Designing a minibinder against an Acinetobacter TonB domain protein

A tyrosine sits amid this largely helical site, with a second tyrosine next door and several lysines nearby. The target is an Acinetobacter TonB C-terminal domain-containing protein, possibly just one domain of it.

Target sequence: MHKLFIFVILFISSTSNYAELVGSVENTPIVQSRAKAKSSANKENEIIQQEAAKKKTIEYYEKRKQQSVDIKRDFERRIFRNWDVPEGSTGKTAKVLTVLNDDGTINSITFDSNDQVFNKSIKQAIQNSAPFPLPTDYTLKQMSKKFTSTFNAK

The starting binder has 64 residues and meets the site with two helices: NSEDFEMRIIRTAVETAFEREQEADDDESDDEAERAILQEAFSMAIRELRARAEESRRFSSSSA

Predicted complex (target, then binder):
């Protein structure tokens, strides 16, 4: 605010001719149009930069999310390959939340089922698949440390 | 090096929003959780970028 005032004072306070010229420059349609155009350009640049930041945020998240989906598939293939389905469990289902430590060892395994034999078979499959190879990228590692899998006995 | 700084802000905002969503109830659909993560991450990133830009203008004004 006072920096704009300093500019106005410098142009207005010189002489009556200079003050009129400075006043005309500051108050003429051309000077006022330039000030409005500059202010509008600054606001437009801010909006463009905000839209660019939004696009970068979405692109960053989506790239990491897709990579984490691929990693989850690899982890689940390891688990299913090691899964010995218990006899007589056809039709049983469990949703299982697996949480890993940063080194890929198991932190916790949580079941939505209370079938102890079925759950134990799944727990053993997950334990035998550890340690899971987590990525070194921090965001991708955090996205991959926690995953839900559905086990269906056929 | 403002691009590197901007990307660090964006990365931190995404990481923070993701961690908060993981602490929330898992009953939300994946689409709803994703939308929540992106909205929060964008809000945090823009708020921080604006704060840095405003701080830079004030510093330049007082230092000039």
């Amino acid at each position: 605010m006072h920096k704009l005032f300093i500019f106005v004072i410098l142009f207005i306070s010189s002489t009556s001719n200079y003050a009129e010229l400075v006043g005309s420059v500051e108050n003429t349609p051309i000077v006022q149009s330039r000030a409005k155009a500059k202010s509008s350009a600054n606001k437009e640049n801010e909006i463009i930069q905000q839209e660019a930041a939004k696009k970068k945020t979405i692109e960053y998240y989506e790239k990491r999310k897709q990579q984490s989906v691929d990693i989850k598939r690899d982890f689940e293939r390891r688990i299913f390959r090691n899964w010995d389905v218990p006899e007589g469990s056809t039709g049983k289902t469990a949703k299982v939340l697996t949480v890993l430590n940063d080194d890929g060892t198991i932190n916790s395994i949580t079941f939505d089922s209370n079938d102890q034999v079925f759950n134990k078979s799944i727990k053993q499959a997950i334990q035998n698949s550890a340690p899971f190879p987590l990525p070194t990228d921090y965001t991708l590692k955090q996205m991959s440390k926690k995953f839900t899998s559905t086990f269906n006995a056929k | 090096n403002s691009e590197d700084f901007e990307m660090r802000i964006i990365r931190t905002a995404v990481e923070t929003a993701f961690e908060r969503e993981q602490e929330a109830d898992d009953d939300e659909s994946d689409d709803e959780a994703e939308r929540a993560i992106l909205q929060e991450a964008f809000s945090m990133a823009i708020r921080e970028l604006r704060a840095r830009a405003e701080e830079s203008r004030r510093f330049s004004s007082s230092s000039a």

Every structure and binding outcome here is computed, with nothing measured. Each mutant is built on the incumbent, the best design so far, and compared with it.

1. Glu19→Thr and Glu34→Lys. On binder helix 1, Glu19 hydrogen-bonds to target Tyr138. On helix 2, Glu34 lies against target Tyr61, near Glu62, and forms a salt bridge with Lys65. In predicted binding, the pair is a large step backward. No reliable pose emerges. A lysine facing Lys65 plausibly turns attraction into repulsion, though either mutation could contribute.

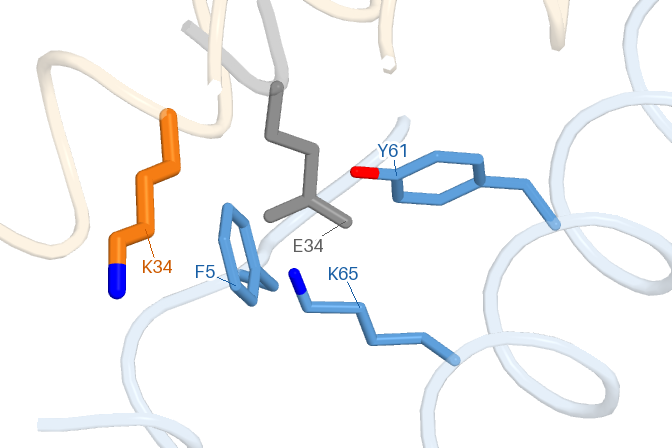
Glu34→Lys near target Tyr61 and Lys65, with the old side chain gray, the new one orange and target residues blue. Only one of the repeated predictions is pictured each time, with dashes for its possible hydrogen bonds; the discussion ignores those that don't recur across predictions.

2. Gln22→Asp and Phe42→Ile. Gln22 grazes target Gln142, and Phe42, on helix 2, rests on Lys54. Against the incumbent, the modelled hold is firmer. Asp22 makes no lasting contact, while Ile42 reaches target Lys54, Thr57 and Ile58. The branched side chain may fit this patch better than a ring, although it isn't tested alone. Both mutations carry forward.

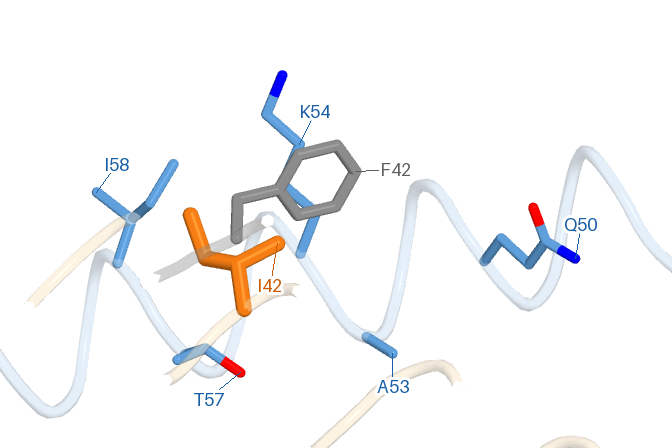
Phe42→Ile beside target Lys54, Thr57 and Ile58.

3. Glu6→Asp and Glu19→Tyr. Glu6, on helix 1, lies along target Lys56 and pairs with its charge; Glu19 now leans on Tyr138. With these mutations, predicted affinity holds steady. Asp6 keeps the salt bridge and Tyr19 only brushes Tyr138, so the lost packing seems dispensable. The incumbent stays.

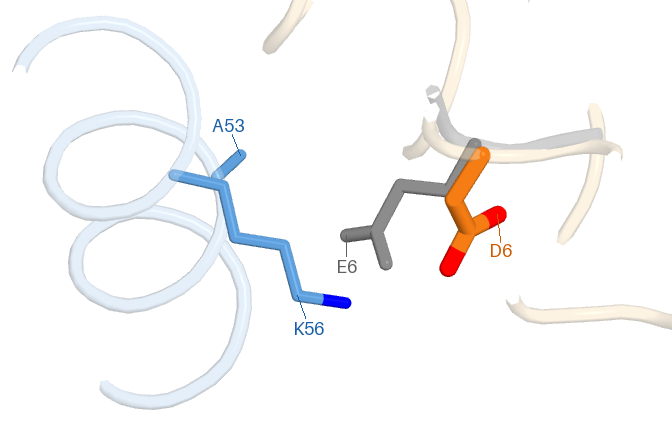
Glu6→Asp beside target Ala53 and Lys56.

4. Phe18→Val and Asp22→Glu. Phe18, on helix 1, nestles among target Tyr61, Thr139, Gln142 and Met143, while Asp22 has no regular partner. The call: predicted binding is flat. Val18 retains only Gln142, which Glu22 skims. Binder Ile37 regains a contact with target Tyr61, perhaps offsetting the missing ring.

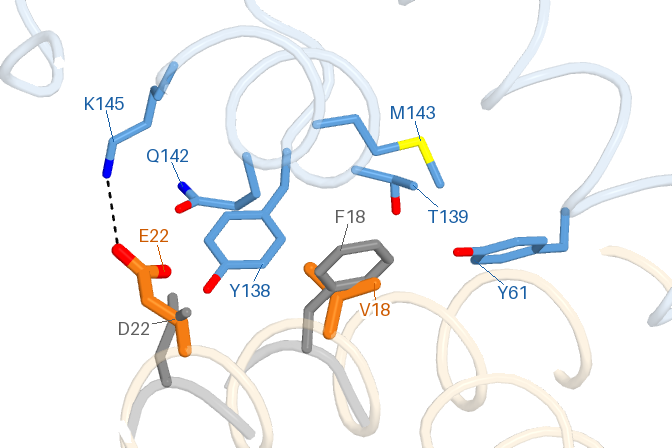
Phe18→Val and Asp22→Glu near target Tyr61, Thr139, Gln142 and Met143.

5. Glu34→Lys and Arg50→Leu. These helix 2 residues form salt bridges with target Lys65 and Glu46, respectively. In computed binding, this is a major setback. The model finds no convincing pose. Removing both charge pairs is the likely cause, but their shares can't be separated.

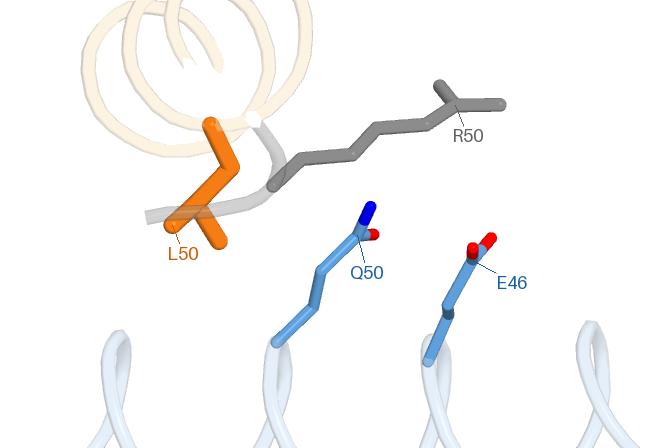
Arg50→Leu near target Glu46 and Gln50.

6. Glu6→Ile removes the acid paired with target Lys56. The expected hold is neither firmer nor looser than the incumbent's. Ile6 touches target Phe7 instead, suggesting that the salt bridge is optional.

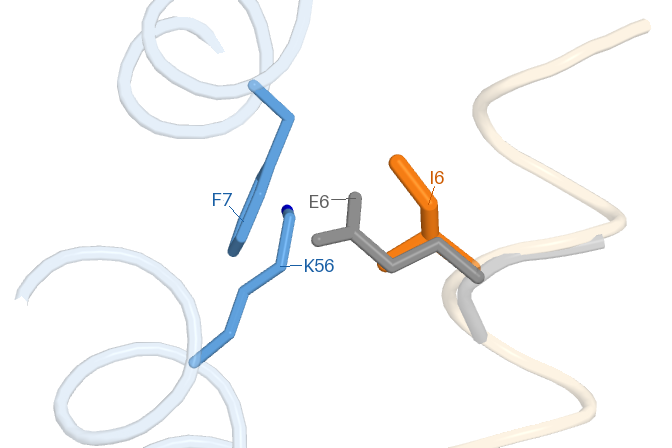
Glu6→Ile with target Phe7 and Lys56, the old binder laid onto the new pose.

7. Asp30→His. Asp30, early in helix 2, forms a salt bridge with Lys146 on a target strand. With this mutation, predicted affinity falls. His30 merely grazes target Lys65, and a mostly neutral ring is probably a poor substitute for the acid.

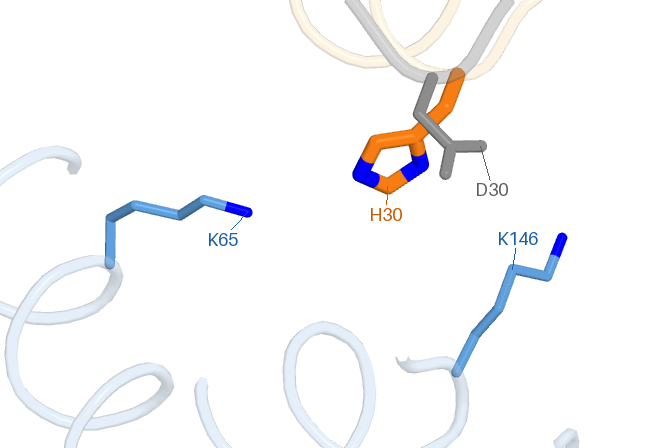
Asp30→His near target Lys65 and Lys146.

8. Glu6→Tyr puts a ring in place of target Lys56's charged partner. Computed binding comes out level. The pose shifts and Tyr6 lies against Lys56 without a salt bridge, further evidence of a tolerant position.

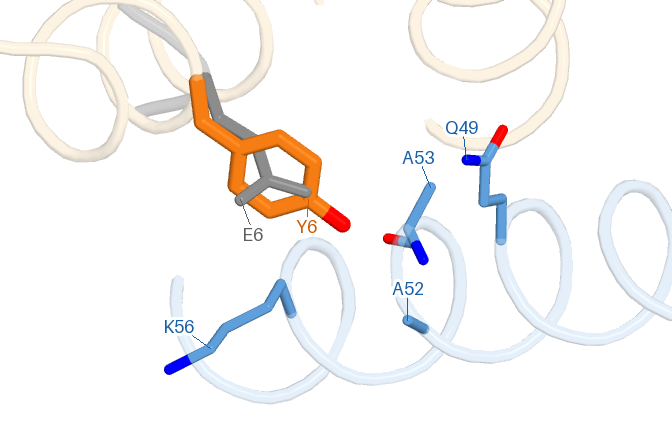
Glu6→Tyr near target Ala53 and Lys56.

9. Arg11→Lys and Val14→Phe. Both helix 1 residues rest on target Tyr60, and Val14 also meets Thr139. In predicted binding, the pair is a step backward. Lys11 hardly reaches Tyr60, while Phe14 contacts Thr57, Tyr60 and Tyr61. Binder Glu34 gains a hydrogen bond to Tyr61, but binder Phe18 loses that ring and Glu19 loses Tyr138. The added bulk may displace its neighbours, or the arginine may be missed.

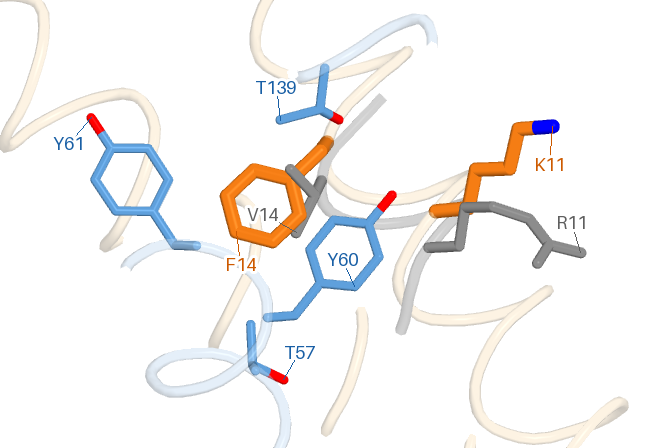
Val14→Phe and Arg11→Lys near target Thr57, Tyr60, Tyr61 and Thr139.

10. Ala45→Glu. Ala45, on helix 2, just brushes target Thr57. The modelled hold is far looser than the incumbent's. No dependable pose remains, possibly because this spot is too tight for a long, charged side chain.

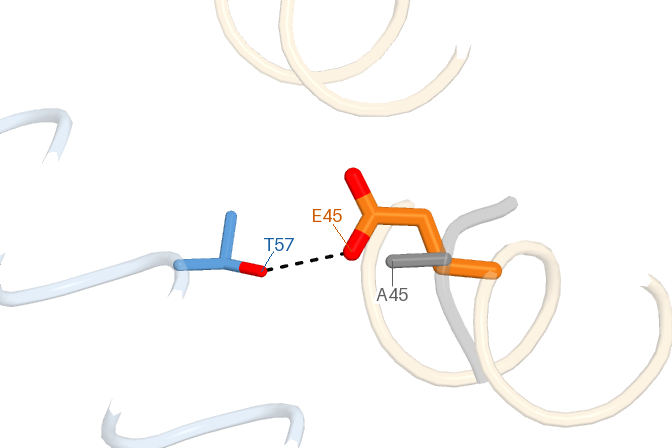
Ala45→Glu beside target Thr57.

11. Phe18→His and Ala45→Leu. Phe18 sits among target Tyr61, Thr139, Gln142 and Met143, and Ala45 is next to Thr57. With both changed, expected affinity drops sharply. The model can't place the binder with confidence. Leucine may crowd Thr57, or polar histidine may suit the pocket poorly.

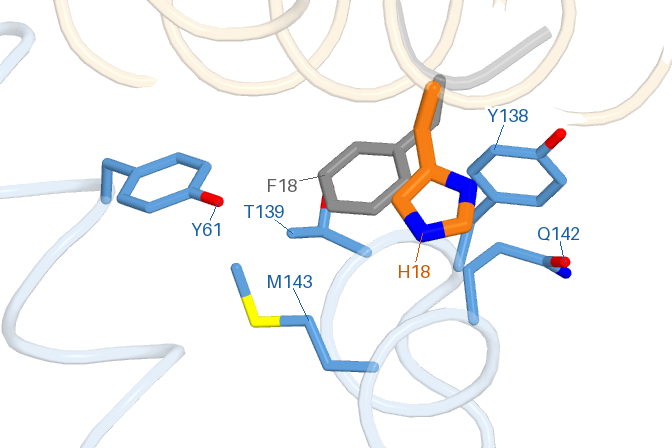
Phe18→His near target Tyr61, Thr139, Gln142 and Met143, laid onto the earlier pose.

12. Glu40→Thr changes a helix 2 residue with no lasting target contact. Here, predicted binding is up. Thr40 has no such contact either, so the interface doesn't explain the gain. The mutation carries forward.

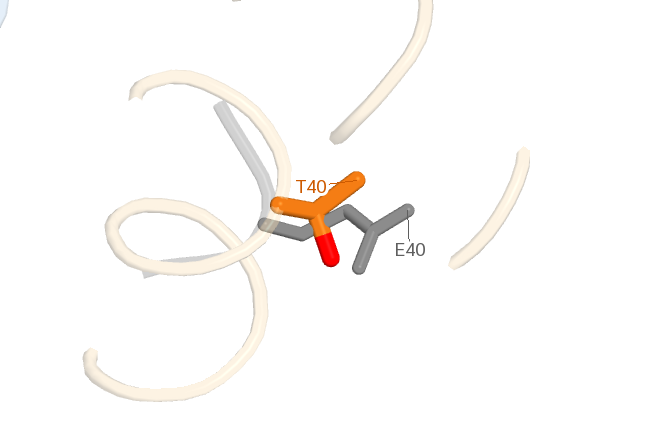
Glu40→Thr, with no target residue close enough to draw.

13. Glu28→Leu and Ala45→Thr. Glu28, in the binder's loop, has no regular partner, and Ala45 skims target Thr57. In computed binding, the pair improves on the incumbent. Leu28 stays clear of the target, while Thr45 hydrogen-bonds to Thr57. Binder Glu34 also no longer sits near the like-charged target Glu62. A compact hydroxyl side chain plausibly fits where longer ones don't, though Leu28 may share the credit. Both are kept.

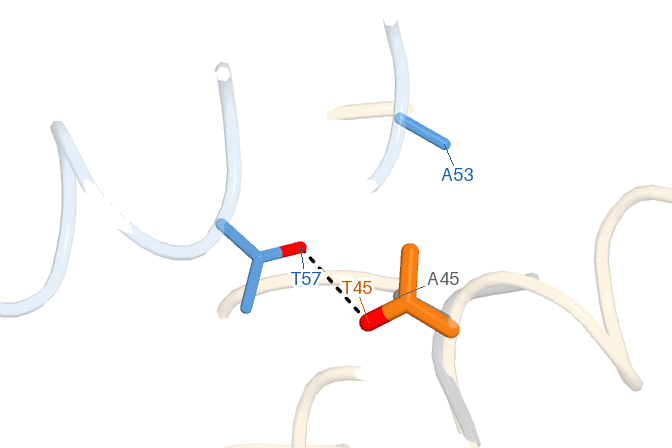
Ala45→Thr beside target Ala53 and Thr57.

14. Glu15→Tyr and Glu34→Leu. Glu15, on helix 1, rests on target Tyr138 near the like-charged Asp137. Glu34 now hydrogen-bonds to Tyr61, packs against it and Lys65, and keeps its salt bridge. The predicted hold is much looser than the incumbent's. In a shifted pose, Tyr15 still meets Tyr138, but Leu34 makes only a backbone hydrogen bond to Tyr61. Binder Arg11 also loses a salt bridge with target Asp137. The missing acid at 34 is my main suspect.

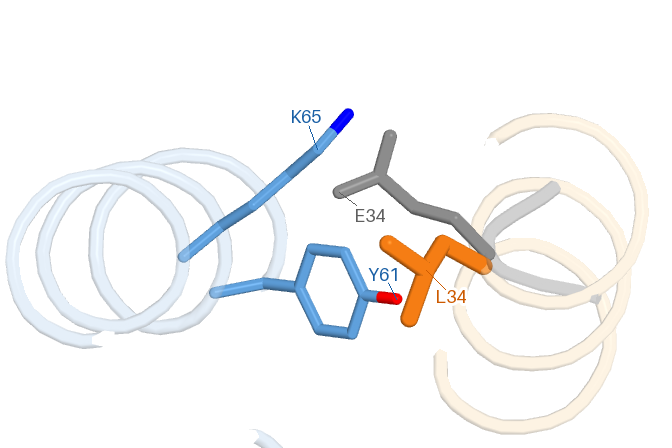
Glu34→Leu near target Tyr61 and Lys65, the old binder laid onto the new pose.

15. Glu34→Tyr and Ile42→Arg. Glu34 engages target Tyr61 and Lys65, while Ile42 covers Lys54, Thr57 and Ile58. With these mutations, computed affinity falls steeply. No trustworthy pose appears. Besides the loss of the acid, arginine brings positive charge to a greasy patch beside Lys54, and either could hurt.

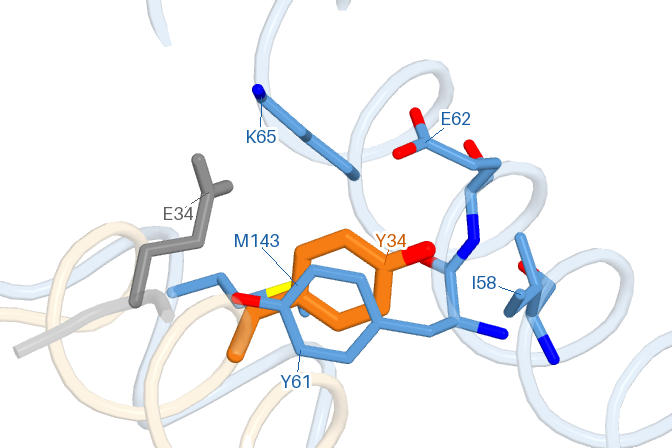
Glu34→Tyr near target Tyr61, Glu62 and Lys65, laid onto the earlier pose.

16. Phe18→Val and Ser61→Gly. Phe18 occupies the target pocket between Tyr61 and Met143; binder Ser61, late in helix 2, has no lasting contact. The call: expected binding is flat. The pose shifts, Val18 keeps only Gln142 and Gly61 stays unengaged. Binder Ile37 again picks up target Tyr61, which may compensate.

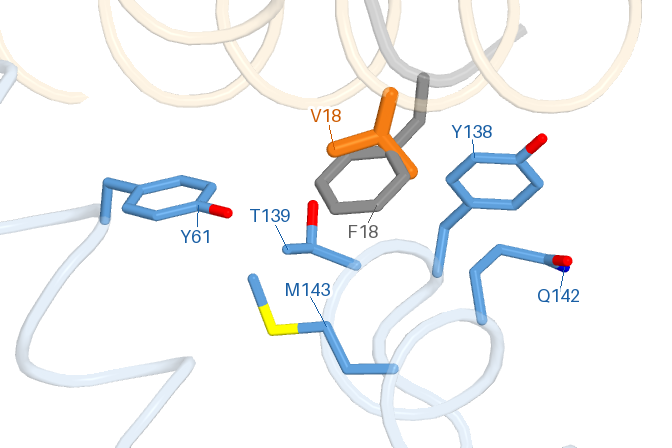
Phe18→Val near target Tyr61, Thr139, Gln142 and Met143.

17. Leu38→Lys and Ile46→Asn. On helix 2, Leu38 lies against target Ile58 and Tyr61, and Ile46 against Gln50. In predicted binding, this is neither a gain nor a loss. The pose moves, with Asn46 still on Gln50 and Lys38 still on Tyr61. A new salt bridge from Lys38 to target Glu62 may balance the lost Ile58 contact and binder Glu34's lost hydrogen bond.

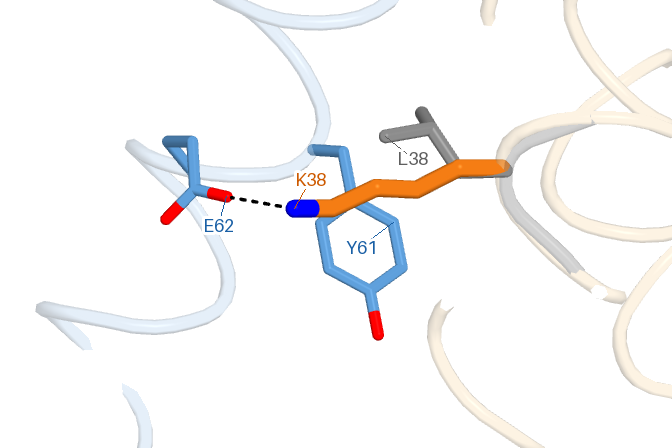
Leu38→Lys near target Tyr61 and Glu62, the old binder laid onto the new pose.

18. Val14→Asp. Val14 is tucked against target Tyr60 and Thr139. Compared with the incumbent, the modelled hold is far weaker. No credible pose is found, probably because burying a charge in this snug spot is costly.

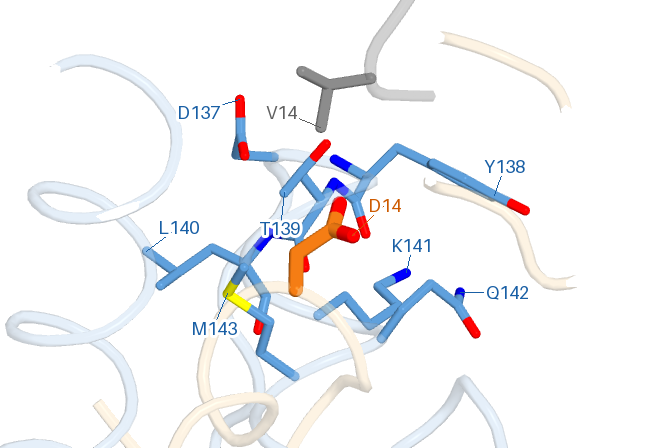
Val14→Asp near target Asp137, Tyr138 and Thr139, laid onto the earlier pose.

19. Ile10→Leu and Glu34→Trp. Ile10, on helix 1, touches target Lys56, Thr57 and Tyr60, while Glu34 holds Tyr61 and Lys65. With this pair, predicted affinity drops heavily. The pose shifts, Leu10 loses Thr57, and binder Arg11 parts from target Asp137. Trp34 lies against Lys65 and Met143, with a backbone hydrogen bond to Tyr61, but that packing apparently can't replace the salt bridge.

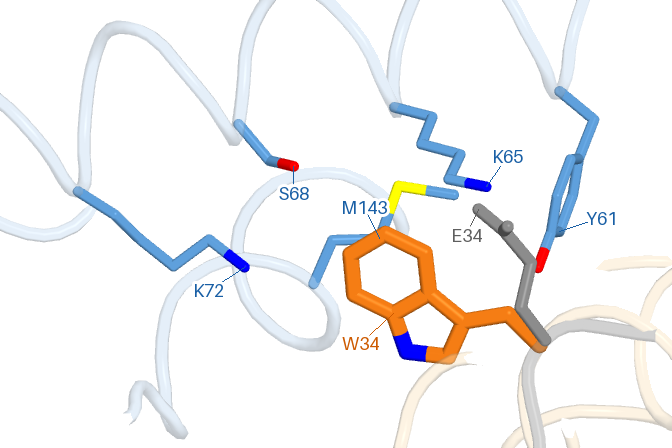
Glu34→Trp near target Tyr61, Lys65 and Met143, the old binder laid onto the new pose.

The best design overall is mutant 13, carrying Gln22→Asp, Glu28→Leu, Glu40→Thr, Phe42→Ile and Ala45→Thr. It is predicted to bind far better than the start, with a confidently modelled interface.

Final sequence: NSEDFEMRIIRTAVETAFEREDEADDDLSDDEAERAILQTAISMTIRELRARAEESRRFSSSSA

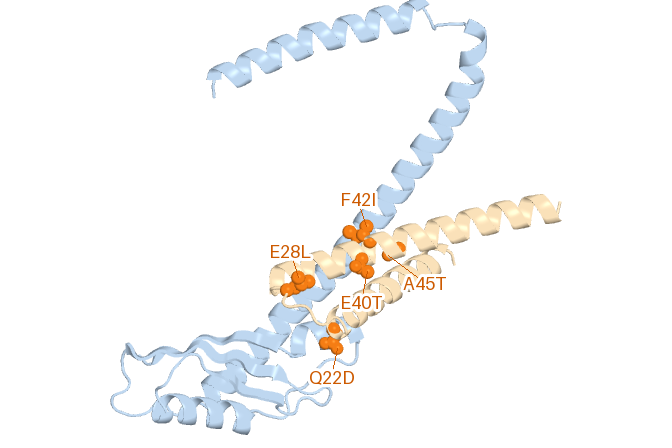
The final complex, with the target pale blue, the binder pale orange and side chains that differ from the start as orange spheres.

So what does this target want? The predictions favor glutamate at binder position 34, facing target Tyr61 and Lys65: every replacement fares far worse, although each comes with a second mutation. They also favor aspartate over histidine at 30, a small hydrophobic residue at 14 against target Tyr60 and Thr139, isoleucine at 42 over target Lys54, Thr57 and Ile58, and a compact hydrogen-bonding threonine at 45 beside Thr57. Threonine at 40 helps for reasons the contacts don't show.

Binder Ile10, Arg11 and Arg50 are sensible to keep, though none is tested alone. Position 6 is permissive, 18 accepts phenylalanine or valine, and 38 and 46 tolerate lysine and asparagine together. The predictions argue most directly against an acid at 14 or 45 and, less cleanly, against bulk at either position or arginine at 42.